# Tuning a nanobody against a nuclear transport factor 2 family protein

The starting design is a nanobody that sits across helices and neighboring loops of its target, a nuclear transport factor 2 family protein. All structures and outcomes here come from computation, not measurement.

Target: MAKEHPNVMIAREGFEAFEKGDMGWMDEHLSDDVVWHVGGNSKWAGAYEGKAKVLDMFVRQTQAMGSSPDVDIHDILGNDEHVVTLGTARATGPDGSSAEWKYVQVFHIKDGKAVEVWGMAENDAAVDPFLDRLPG

Starting design: QVQLQESGGGLVQPGGSLRLSCAASGTTLSINFVGWYRQAPGKERELVASIVFGGYITYAESVEGRFTISRDNVKNTLYLQMNSLKPEDTAMYYCRDGNYTSWGQGTQVTVSS

Numbering runs sequentially along each chain, without an antibody scheme. The binder's CDR2 loop lies against the target helix bearing Val59, Thr62 and Gln63. CDR1 reaches target Lys20 and Gly21, while CDR3 follows the target loop from Gly66 to Ser68. This design is the first reference, and each candidate is made from, and compared with, the current reference.

## S50P, F53K and G98H

What happens with S50P and F53K in CDR2, plus G98H in CDR3?

Prediction: Computed affinity decreases sharply. In the reference, binder Phe53 nestles among target Phe18, Met23, Phe58 and Val59, and binder Gly98 hydrogen-bonds to target Ser68. The candidate has no reliable pose. Lysine probably suits that greasy patch poorly, though any of the mutations could contribute.

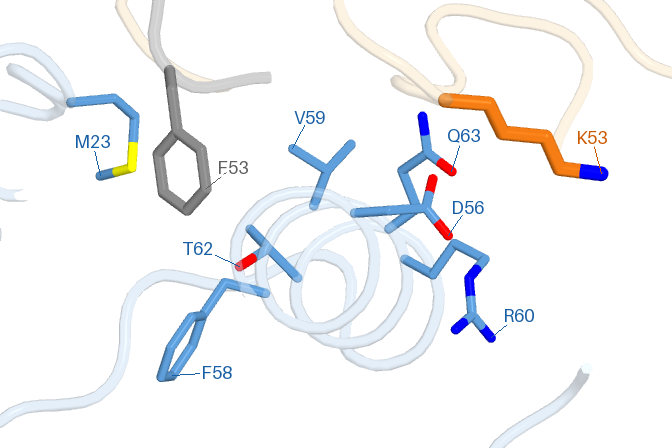
F53K overlaid on the reference pose, with the old side chain gray, the new one orange, and target residues including Met23 and Val59 blue. Each close-up shows one of several predicted models, with close polar atoms joined by dashes; the description keeps to bonds found in a majority of the models.

## T28I and I31P

How do T28I and I31P fare in CDR1?

Prediction: They bring a predicted gain, making this the reference. Binder position 28 makes no lasting contact either way, and Pro31 rests against target Lys20 as isoleucine does. The contacts do not explain the gain.

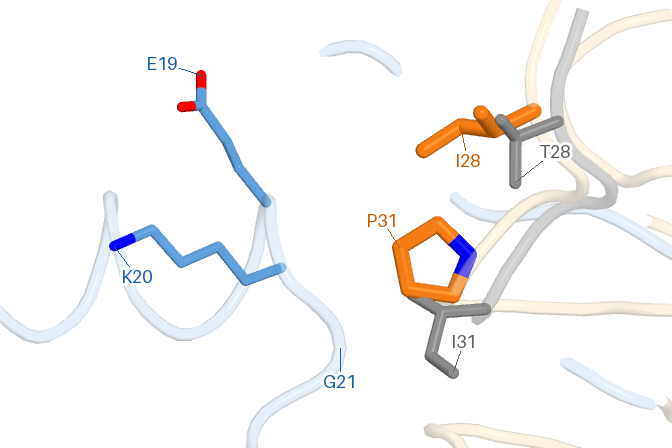
I31P and T28I, shown with target Glu19, Lys20 and Gly21.

## F33I and F53Y

What follows from F33I in CDR1 with F53Y in CDR2?

Prediction: The calculation strongly disfavors the pair. Both binder phenylalanines lean on the target helix around Thr62, and without them no dependable pose emerges. Losing a flat ring or burying a hydroxyl could be responsible.

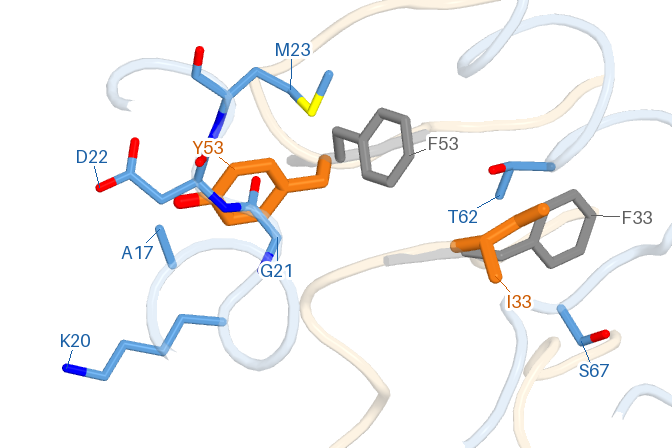
F53Y and F33I overlaid on the reference pose, with target Met23 and Thr62.

## F53P

What does F53P do by itself in CDR2?

Prediction: The predicted loss is large. Binder Phe53 spans target Met23, Phe58, Val59 and Thr62, whereas the proline candidate cannot be placed with confidence. Proline likely falls short of this hydrophobic patch and may also distort the loop.

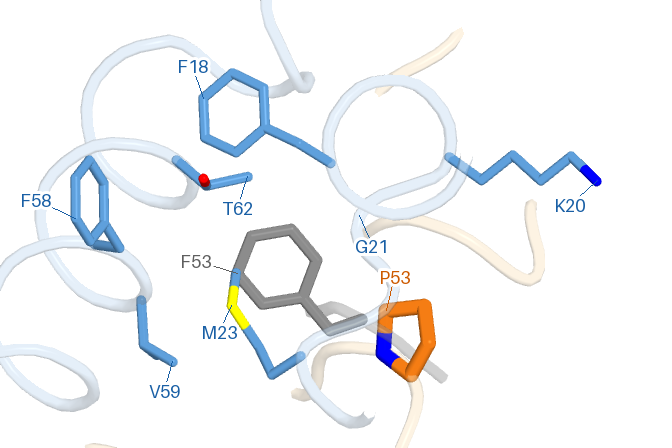
F53P with target Met23, Phe58 and Val59.

## Y56V and G98A

How does the binder respond to Y56V in CDR2 and G98A in CDR3?

Prediction: Modelled affinity decreases greatly. Binder Val56 keeps tyrosine's contact with target Val59. Binder Ala98 presses on target Ser67, where glycine only brushes the loop. These modest differences do not readily explain so large a loss.

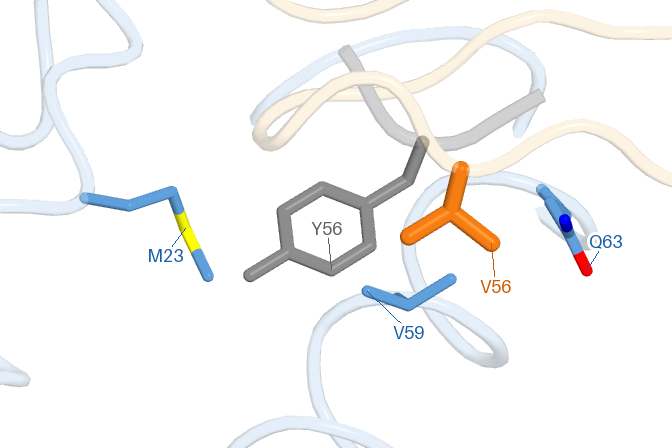
Y56V with target Met23, Val59 and Gln63.

## V52R

What is the effect of V52R in CDR2?

Prediction: It is predicted to be severely damaging. Binder Val52 fits against target Val59, Thr62 and Gln63, but arginine yields no credible pose. A long, charged side chain probably cannot fit where compact valine meets the helix.

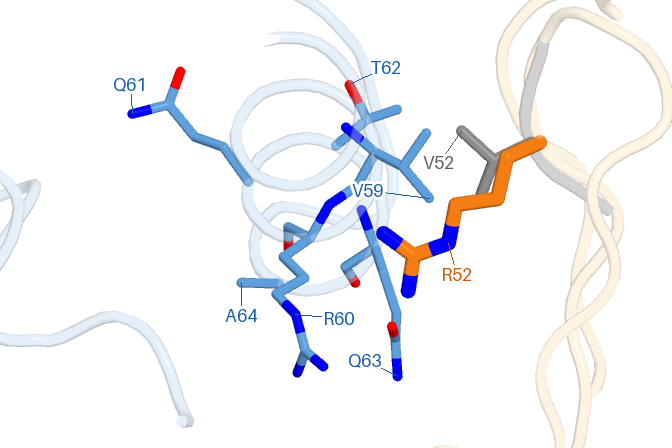
V52R overlaid on the reference pose, with target Val59, Thr62 and Gln63.

## Y56W, R96L and T101R

What comes of Y56W in CDR2 alongside R96L and T101R in CDR3?

Prediction: The calculation disfavors them. Binder Trp56 adds contact with target Met23, and binder Arg101 gains hydrogen bonds to target Ser67 and Thr92. Binder Leu96, however, loses arginine's hydrogen bond to the target Gly66 backbone. That loss may outweigh the additions, although no mutation is tested alone.

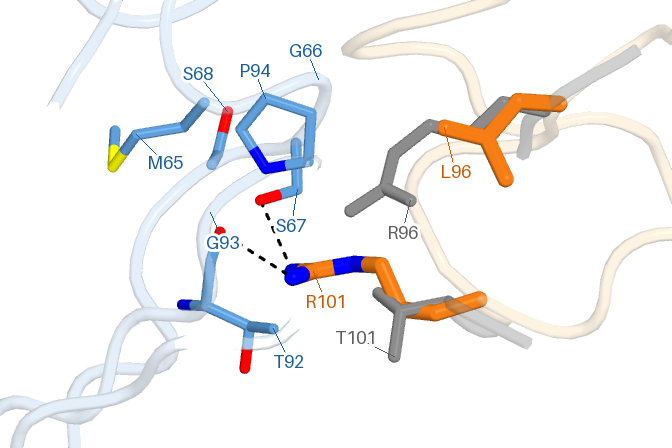
T101R and R96L with target Gly66, Ser67 and Thr92.

## G55E, T58F and Y100T

Where do G55E and T58F in CDR2, with Y100T in CDR3, lead?

Prediction: Computed affinity increases, and all three enter the reference. Binder positions 55 and 100 have no persistent contact before or after, while binder Thr101 loosens from target Thr92. Binder Phe58 meets target Gln63, as threonine does. Its ring may cover the glutamine better, but the credit belongs to the set.

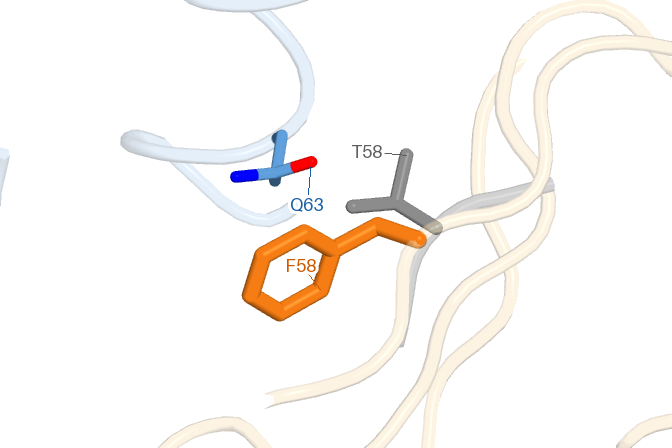
T58F with target Gln63.

## N32I, F58N and T101K

What if N32I, F58N and T101K alter CDR1, CDR2 and CDR3 together?

Prediction: They are predicted to be tolerated, with little net change, so the reference stays. Binder Ile32 trades hydrogen bonds to target Gly21 and Ser68 for contact with Glu19, still touching Ser68. Binder Asn58 keeps contact with target Gln63, binder Lys101 only grazes target Thr92, and binder Phe53 slips off target Thr62. Opposing effects may cancel.

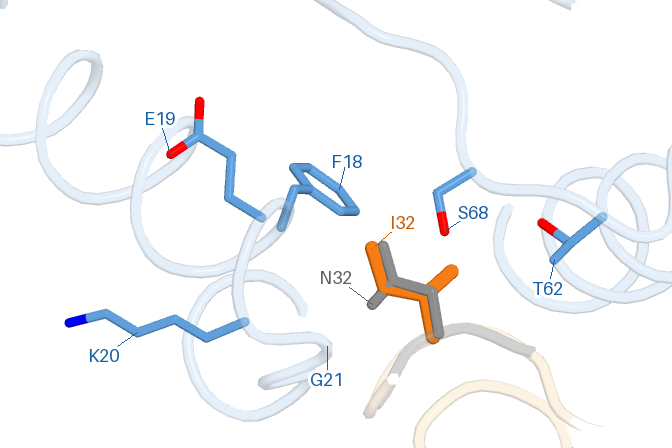
N32I with target Glu19, Gly21 and Ser68.

## Y56H, R96Y and G98S

How does Y56H in CDR2 combine with R96Y and G98S in CDR3?

Prediction: A large predicted loss follows. In the reference, binder Tyr56 covers target Leu55 and Val59, while binder Arg96 and Gly98 skim target Gly66. No trustworthy pose remains, perhaps reflecting reduced hydrophobic cover or crowding at the loop.

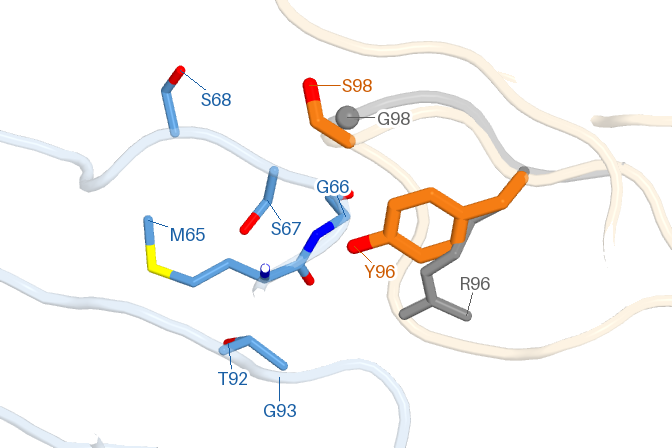
R96Y and G98S overlaid on the reference pose, with target Gly66, Ser67 and Thr92.

## S50R, F53Y and G98A

What results from S50R and F53Y in CDR2 with G98A in CDR3?

Prediction: This set is heavily disfavored by the calculation. Binder Ser50 and Gly98 ordinarily just graze the target, while Phe53 occupies its hydrophobic patch. The candidate's placement is uncertain. Each mutation adds bulk, so crowding is plausible.

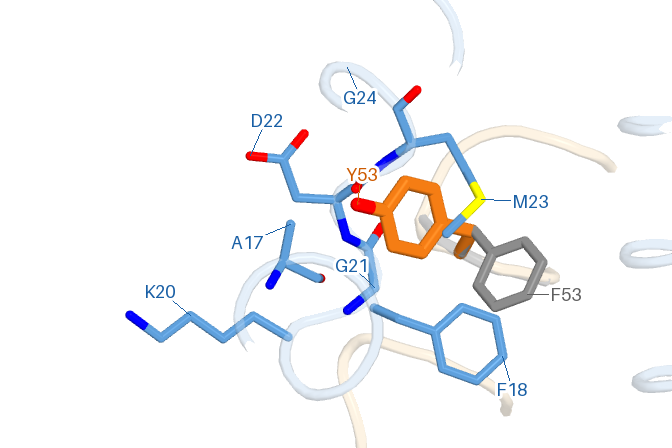
F53Y overlaid on the reference pose, with target Phe18, Gly21 and Met23.

## F33Y, Y56Q and F58V

What do F33Y in CDR1 and Y56Q and F58V in CDR2 bring?

Prediction: Expected affinity decreases steeply. The three original binder rings line the target helix from Leu55 to Gln63, and the candidate finds no convincing pose. Removing two rings and adding a hydroxyl to the third may erode that packing.

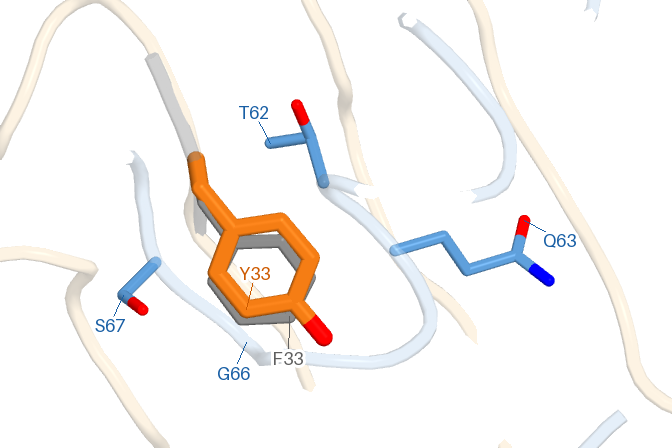
F33Y overlaid on the reference pose, with target Thr62, Gln63 and Gly66.

## T101G

How does T101G in CDR3 fare alone?

Prediction: It is predicted to be advantageous and joins the reference. Like threonine, binder Gly101 lightly touches target Thr92, and it also brushes Gly66 and Ser67. Binder Arg96 gains hydrogen bonds to target Thr92 and the Met65 backbone, while binder Trp103 loses its bond to target Pro94. Removing the side chain may let arginine settle against the loop.

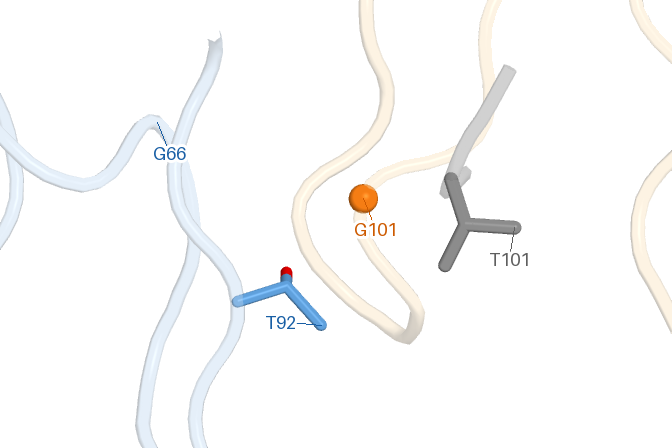
T101G with target Gly66 and Thr92.

## N32Y and T100S

What changes with N32Y in CDR1 and T100S in CDR3?

Prediction: The result is a predicted loss. Binder Asn32 hydrogen-bonds to target Ser68 and the Phe18 and Gly21 backbones, whereas tyrosine merely rests against Phe18, Thr62 and Ser68. Binder position 100 grazes target Thr92 either way. The lost bonds may matter, but the tolerated candidate containing N32I suggests they are not the whole story.

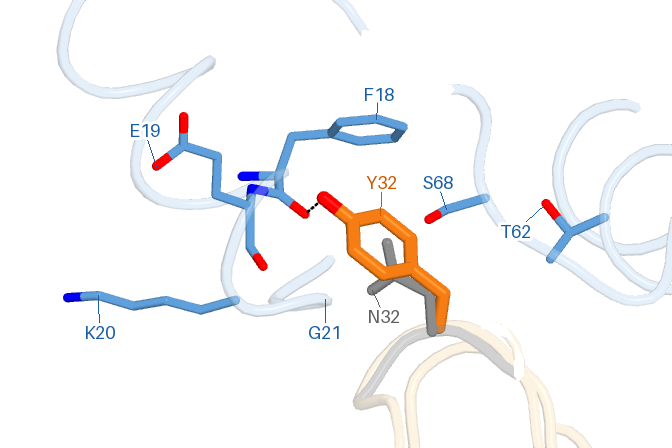
N32Y with target Phe18, Gly21 and Ser68.

## G98F

What does G98F do in CDR3?

Prediction: It is predicted to be highly damaging. Binder Gly98 forms a backbone-to-backbone hydrogen bond with target Ser68, and phenylalanine leaves no reliable pose. A ring probably blocks this close approach, consistent with the poor showing of every candidate that replaces this glycine.

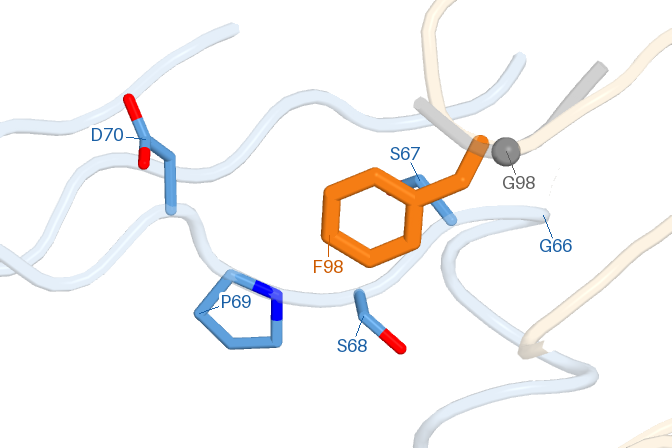
G98F overlaid on the reference pose, with target Gly66, Ser67 and Ser68.

## The design with T28I, I31P, G55E, T58F, Y100T and T101G

The best design carries these six mutations. Its predicted affinity is far above the starting design's, and its interface is modelled with confidence.

Final design: QVQLQESGGGLVQPGGSLRLSCAASGTILSPNFVGWYRQAPGKERELVASIVFGEYIFYAESVEGRFTISRDNVKNTLYLQMNSLKPEDTAMYYCRDGNTGSWGQGTQVTVSS

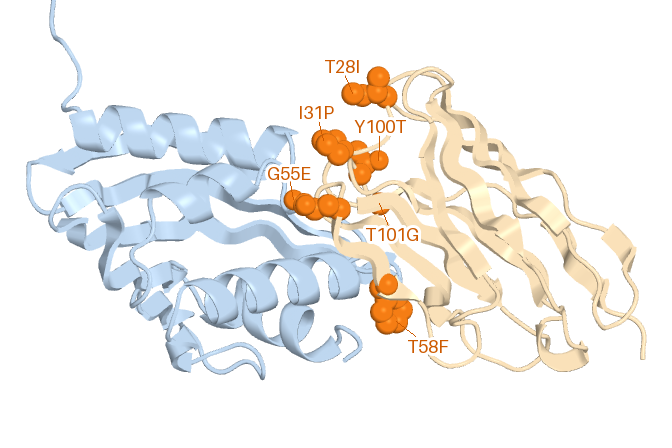
The whole final complex, with the target pale blue, the binder pale orange and the mutated side chains as orange spheres.

What does this target want from a binder?

The predictions favor hydrophobic cover over the target's Leu55 to Gln63 helix and nearby Met23. The binder supplies it with phenylalanines at 33 and 53, a compact valine at 52 and tyrosine at 56. Binder position 58 appears more flexible in its demands, as does position 32, where asparagine offers hydrogen bonds.

Along the target's Met65 to Ser68 stretch, the predictions favor close backbone approach and polar contacts: binder Gly98, Arg96 as a hydrogen-bond donor, and glycine at 101. Binder framework residues Tyr37 and Trp103 add aromatic contact with target Pro94.

The clearest things to avoid in the binder, each tested alone, are arginine at 52, proline at 53 and phenylalanine at 98. Evidence against other replacements at 33, 53, 56, 96 and 98 comes only from combinations.